Designing a minibinder against an Acb2/Tad1 hairpin domain-containing protein

The target is an Acb2/Tad1 hairpin domain-containing protein: MNTKTLGQKRVGAEFNPSKNELVDIIKNKSAELIDLLEGMREHGSHAEKISGEKHRLISIAQTEIETACMYAVKSCFTK

The starting binder: GPPRRVRVNVDNLREALREIAKGQPGDYRQAGNQLEEMALYYGEEESDNTYIVDLSDPKFRAALRQAAEQTGFTVEQLIEALERA

All structures and shifts in binding here are computed, not measured.

The first variant changes the binder by p.Gly32Ala + p.Glu36Met + p.Glu37Phe + p.Leu40Phe, all in helix 2. Gly32 has no steady contact, Glu36 and Glu37 form salt bridges with target Lys74 and Lys27 respectively, and Leu40 touches target Lys74 and Phe77. Honestly, this mutant looks like an improvement in the prediction, and it becomes the running best. Met36 and Phe40 meet target Met70, while Phe37 settles among target Phe15, Pro17, Val23, Lys27, Val73 and Phe77. Covering this largely greasy surface probably outweighs the lost salt bridges, though no single change can take credit.

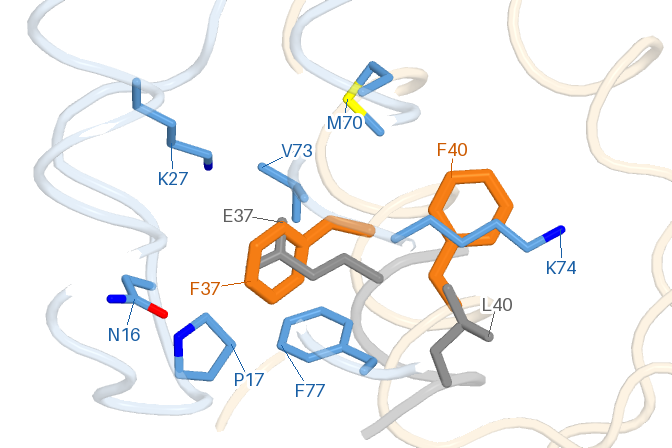
Binder p.Glu37Phe + p.Leu40Phe, old side chains gray and new orange, with target Lys27, Met70, Lys74 and Phe77 in blue. These views use one predicted model apiece and draw its polar contacts as dashes; a bond that most other predictions lack is treated as absent in the text.

Next comes p.Phe40Leu + p.Gln66Lys. Phe40 rests on target Met70 and Lys74, and Gln66, in helix 3, on target Phe15. Should this pair be adopted, the target is expected to be held far more weakly. No reliable arrangement emerges, so contacts cannot explain the loss.

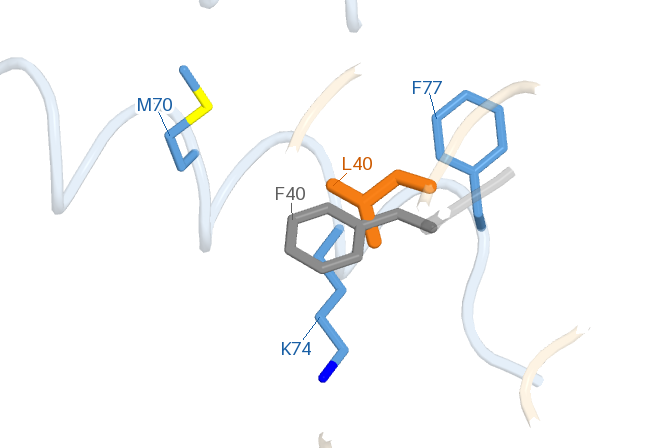
Binder p.Phe40Leu beside target Met70, Lys74 and Phe77.

In p.Gln34Val + p.Met36Phe + p.Phe37Tyr + p.Phe40His, the outgoing Gln34 and Phe37 touch target Phe15, while Met36 and Phe40 touch target Met70. For this binder, the set severely hinders predicted binding. The complex is uncertain, but more polar rings may suit this hydrophobic patch poorly.

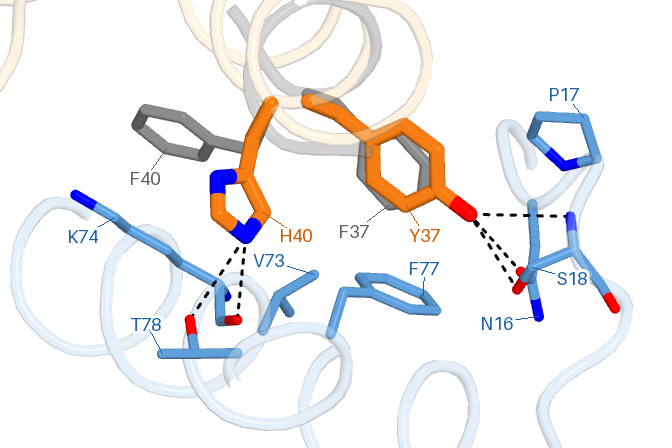
Binder p.Phe37Tyr + p.Phe40His near target Pro17, Val73, Lys74 and Phe77.

With p.Tyr51Ile + p.Gln70Tyr, the binder gives up Tyr51 in strand 3, hydrogen-bonded to target Lys74, and Gln70 in helix 3, which touches target Phe15 and bonds to the backbone of target Glu14. Honestly, the modelled mutant looks like a big step backward. It cannot be placed reliably, and losing those hydrogen bonds is one possible cause.

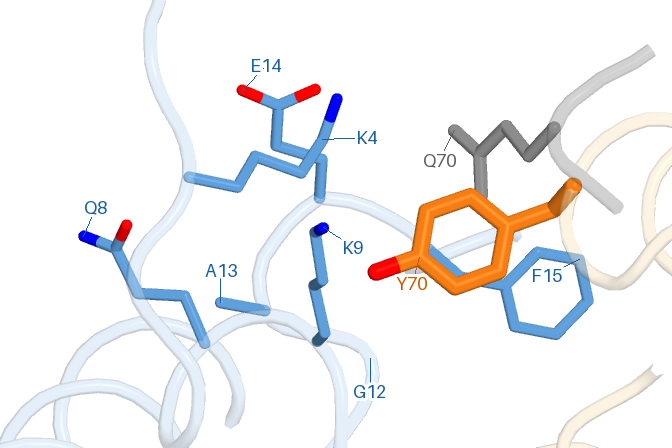
Binder p.Gln70Tyr near target Glu14 and Phe15.

Then there is p.Asp27Asn + p.Phe37Glu + p.Phe40Ala + p.Gln70Asp. Asp27, in a loop, has no steady partner, Phe37 and Gln70 touch target Phe15, and Phe40 touches target Met70 and Lys74. Should these be adopted, the target is predicted to be held about equally tightly, so the running best stays. Glu37 regains the salt bridge to target Lys27, Ala40 meets target Phe77, and Asn27 and Asp70 only graze the target. Polar contacts, including a new hydrogen bond from binder Asn49 to target Lys74, may offset the lost rings.

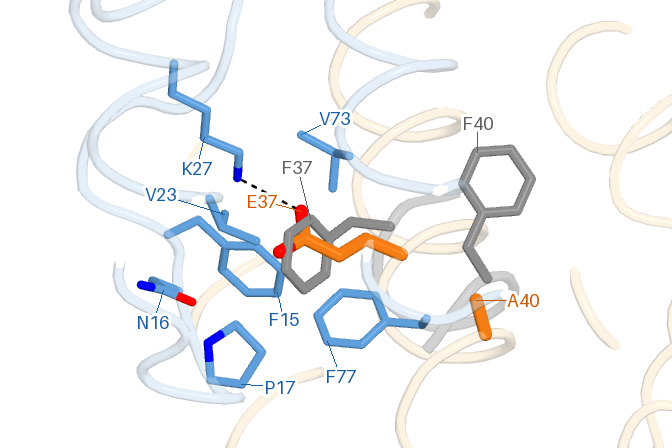
Binder p.Phe37Glu + p.Phe40Ala with target Phe15, Lys27 and Phe77.

Both residues replaced in p.Phe37Leu + p.Gln66Trp lean on target Phe15. For this binder, the pair greatly hinders computed binding. No trustworthy pose results, though leucine might underfill its site or tryptophan crowd its own.

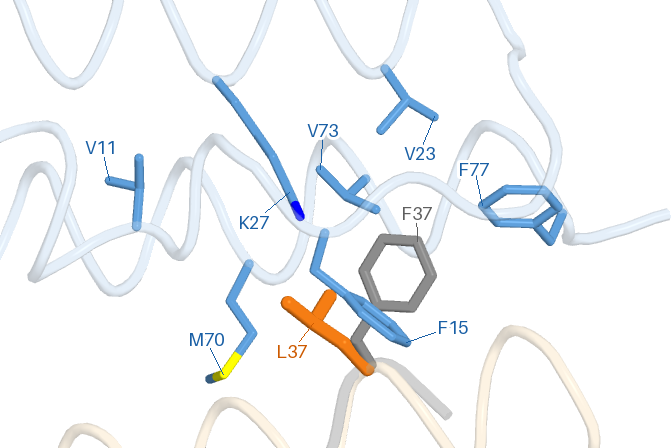
Binder p.Phe37Leu among target Phe15, Val23, Val73 and Phe77.

Now take p.Gln34Met + p.Met36Ile + p.Tyr41Lys + p.Tyr42Glu, along helix 2. Gln34 touches target Phe15, Met36 target Met70, Tyr41 target Ser18 and Phe77, and Tyr42 target Pro17. Honestly, this mutant looks like a major predicted setback. Its placement is unresolved, but charges are plausibly poor substitutes for rings against proline and phenylalanine.

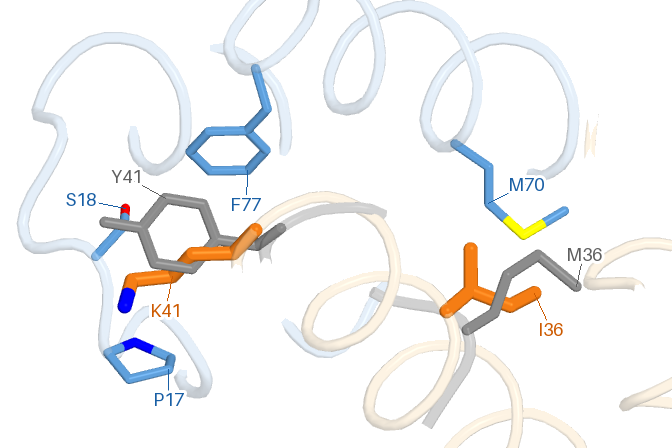
Binder p.Met36Ile + p.Tyr41Lys with target Pro17, Ser18, Met70 and Phe77.

The variant p.Met38Phe + p.Phe40Gln replaces a methionine against target Phe15 and the ring against target Met70 and Lys74. Should it be adopted, the predicted hold on the target will be much weaker. Without a dependable structure, crowding at 38 and lost packing at 40 remain guesses.

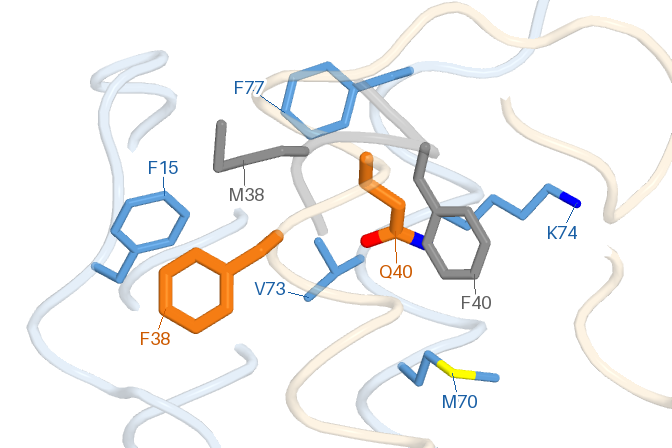
Binder p.Met38Phe + p.Phe40Gln near target Phe15, Met70 and Lys74.

On its own, p.Phe40Leu removes that same ring from target Met70 and Lys74. For this binder, the change hinders predicted binding. Leu40 reaches both partners, but binder Phe37 loses target Val23 and Lys27, and binder Asn33 loses its hydrogen bond to target Glu66. The ring may help seat the helix when Phe37 is present. The drop is smaller than with p.Phe40Leu + p.Gln66Lys, suggesting that Lys66 adds harm there.

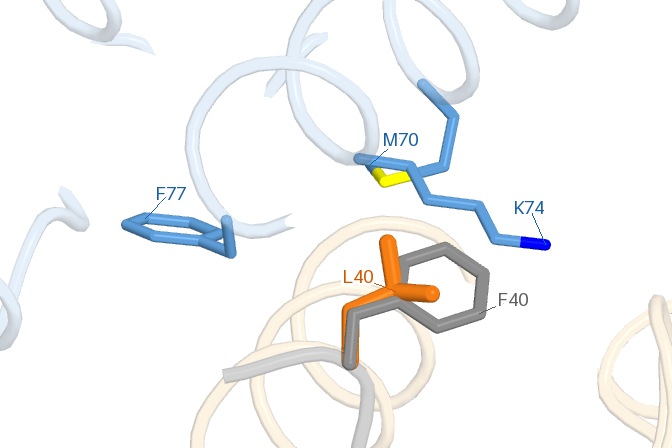
Binder p.Phe40Leu with target Met70, Lys74 and Phe77.

Next is p.Asn33Tyr + p.Phe37Met + p.Tyr41Phe + p.Gln66Leu. Asn33 hydrogen-bonds to target Glu66 and the backbone of target Arg10, Phe37 and Gln66 touch target Phe15, and Tyr41 touches target Ser18 and Phe77. Honestly, the computed result looks like a long step backward. The binder finds no convincing position, perhaps partly because bulky tyrosine cannot reproduce asparagine's bonds.

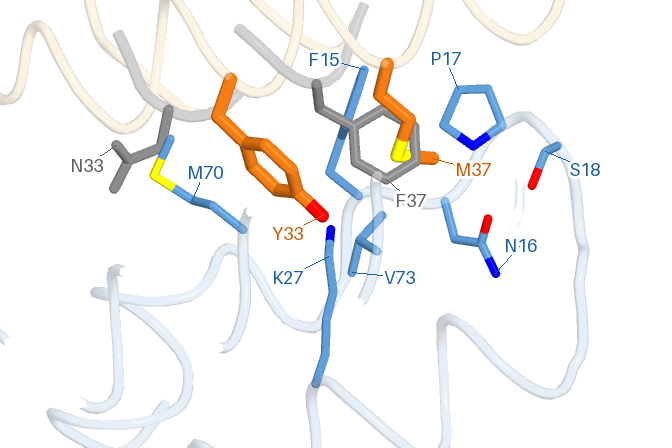
Binder p.Asn33Tyr + p.Phe37Met near target Phe15, Pro17, Lys27 and Met70.

In helix 3, p.Ala67Val enlarges a side chain touching target Phe15. Should it be adopted, the target is expected to be held about as tightly, and the running best stands. Valine meets the same ring and apparently adds little here.

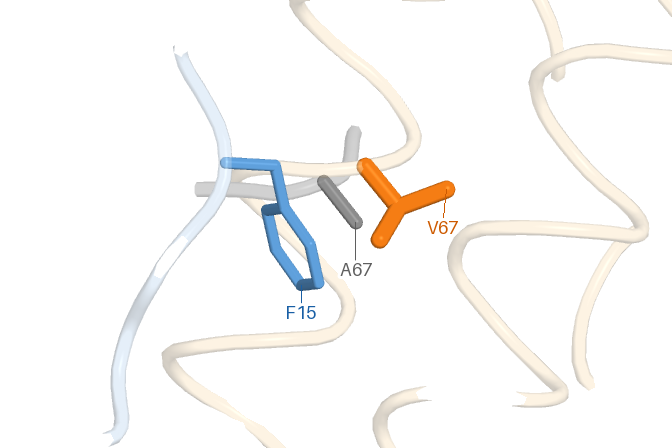
Binder p.Ala67Val beside target Phe15.

The pair p.Gln30Ala + p.Ala67Val repeats that change beside target Phe15 and trims Gln30 in helix 2, which only brushes target Lys4 and Lys9. For this binder, the pair helps predicted binding, giving a new running best. Ala30 skims target Lys9 and Arg10, while binder Arg29 gains a hydrogen bond to target Thr63, and binder Gln34 one to the backbone of target Val11. Since valine alone is neutral, shortening residue 30 seems to tip the balance, possibly by letting the helix settle.

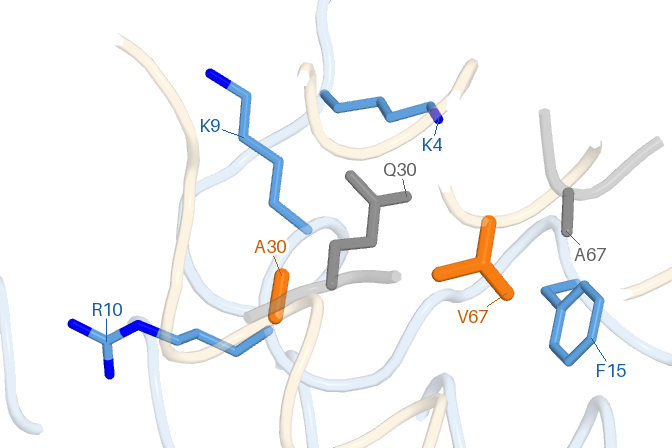
Binder p.Gln30Ala + p.Ala67Val with target Lys4, Lys9, Arg10 and Phe15.

From there comes p.Arg29Thr + p.Ala63Val. Arg29, in helix 2, lies against the like-charged target Arg10, bonds to target Thr63 and forms a salt bridge with target Glu66. Ala63, in helix 3, touches target Phe15. Honestly, this mutant looks like a large step backward in the model. No pose is dependable, but threonine is uncharged and probably too short to replace arginine's links.

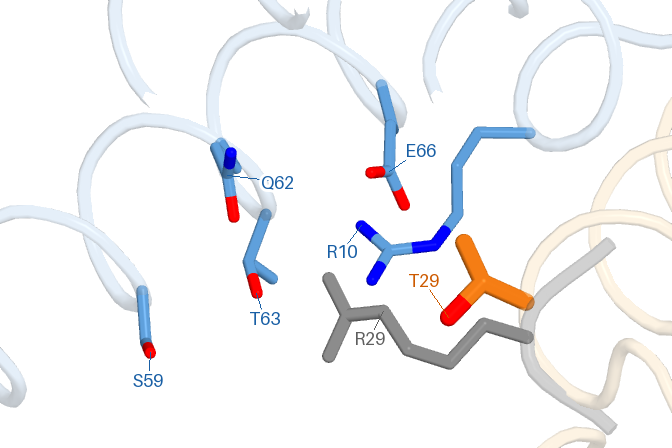
Binder p.Arg29Thr, laid onto the earlier design's pose, near target Arg10, Thr63 and Glu66.

In p.Gln34Met + p.Gln66Phe, both outgoing glutamines touch target Phe15, and Gln34 also hydrogen-bonds to target Lys27 and the backbone of target Val11. Should the pair be adopted, the modelled grip will be far weaker. Both replacements still meet target Phe15, but methionine cannot keep those bonds, and binder Asn33 loses its bond to target Glu66. Greasy contact apparently does not compensate.

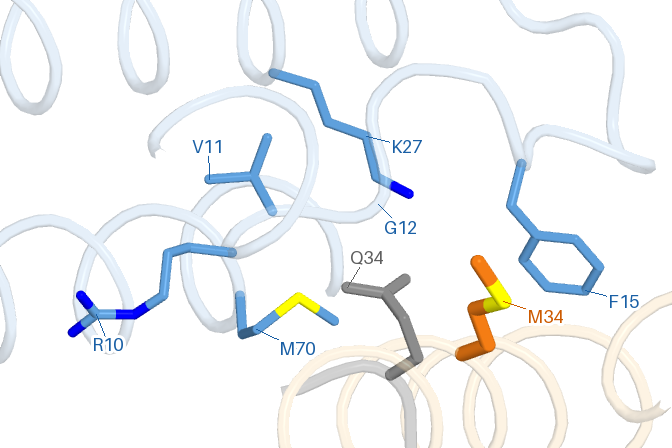
Binder p.Gln34Met with target Val11, Gly12, Phe15 and Lys27.

Over in helix 1, p.Leu17Ala shrinks a residue with no steady target contact. For this binder, it helps computed binding and joins the running best. Ala17 has no steady contact either, but binder Arg14 gains a hydrogen bond to target Thr67. The effect is presumably indirect, perhaps a shift of helix 1.

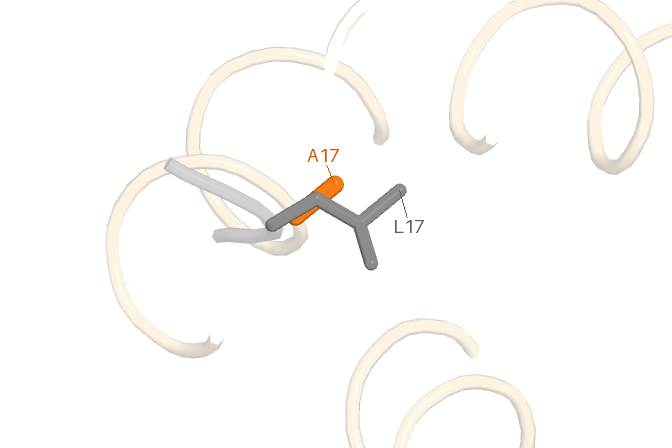
Binder p.Leu17Ala, with no target residue near enough to draw.

The reversal p.Val67Ala shortens the side chain resting on target Phe15. Honestly, this mutant looks like a step backward in the prediction. Ala67 loses steady contact, and binder Gln34 loses its bonds to target Val11 and Lys27. Valine's value thus seems to depend on the changes around it.

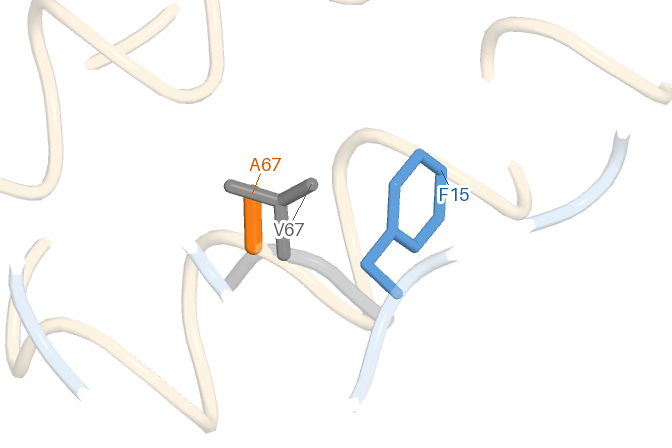
Binder p.Val67Ala beside target Phe15.

The best design overall carries p.Leu17Ala + p.Gln30Ala + p.Gly32Ala + p.Glu36Met + p.Glu37Phe + p.Leu40Phe + p.Ala67Val. It has a confidently modelled interface and is predicted to bind far better than the start.

Its sequence: GPPRRVRVNVDNLREAAREIAKGQPGDYRAAANQLMFMAFYYGEEESDNTYIVDLSDPKFRAALRQVAEQTGFTVEQLIEALERA

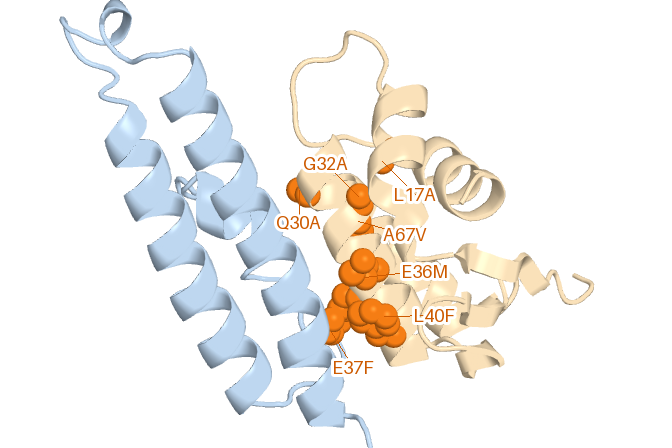
The whole final complex, target pale blue and binder pale orange, with side chains that differ from the start as orange spheres.

The predictions favor hydrophobic and aromatic side chains on helix 2 over target Phe15, Pro17, Met70, Val73 and Phe77. Binder Met36, Phe37, Met38, Phe40, Tyr41 and Tyr42 supply that cover, and phenylalanine beats leucine at 40, although one combination containing Glu37 and Ala40 does about as well. Polar anchors sit alongside: binder Arg29 and Asn33 for target Glu66, binder Gln34 for target Val11 and Lys27, and binder Tyr51 for target Lys74. Alanine is favored at binder positions 17 and 30 and, in their company, valine at 67.

The predictions disfavor replacing those anchors, putting charges at binder positions 41 and 42, or swapping binder Gln66 for lysine or a large hydrophobic residue. Those warnings all come from combined changes, so the blame at any single position is uncertain.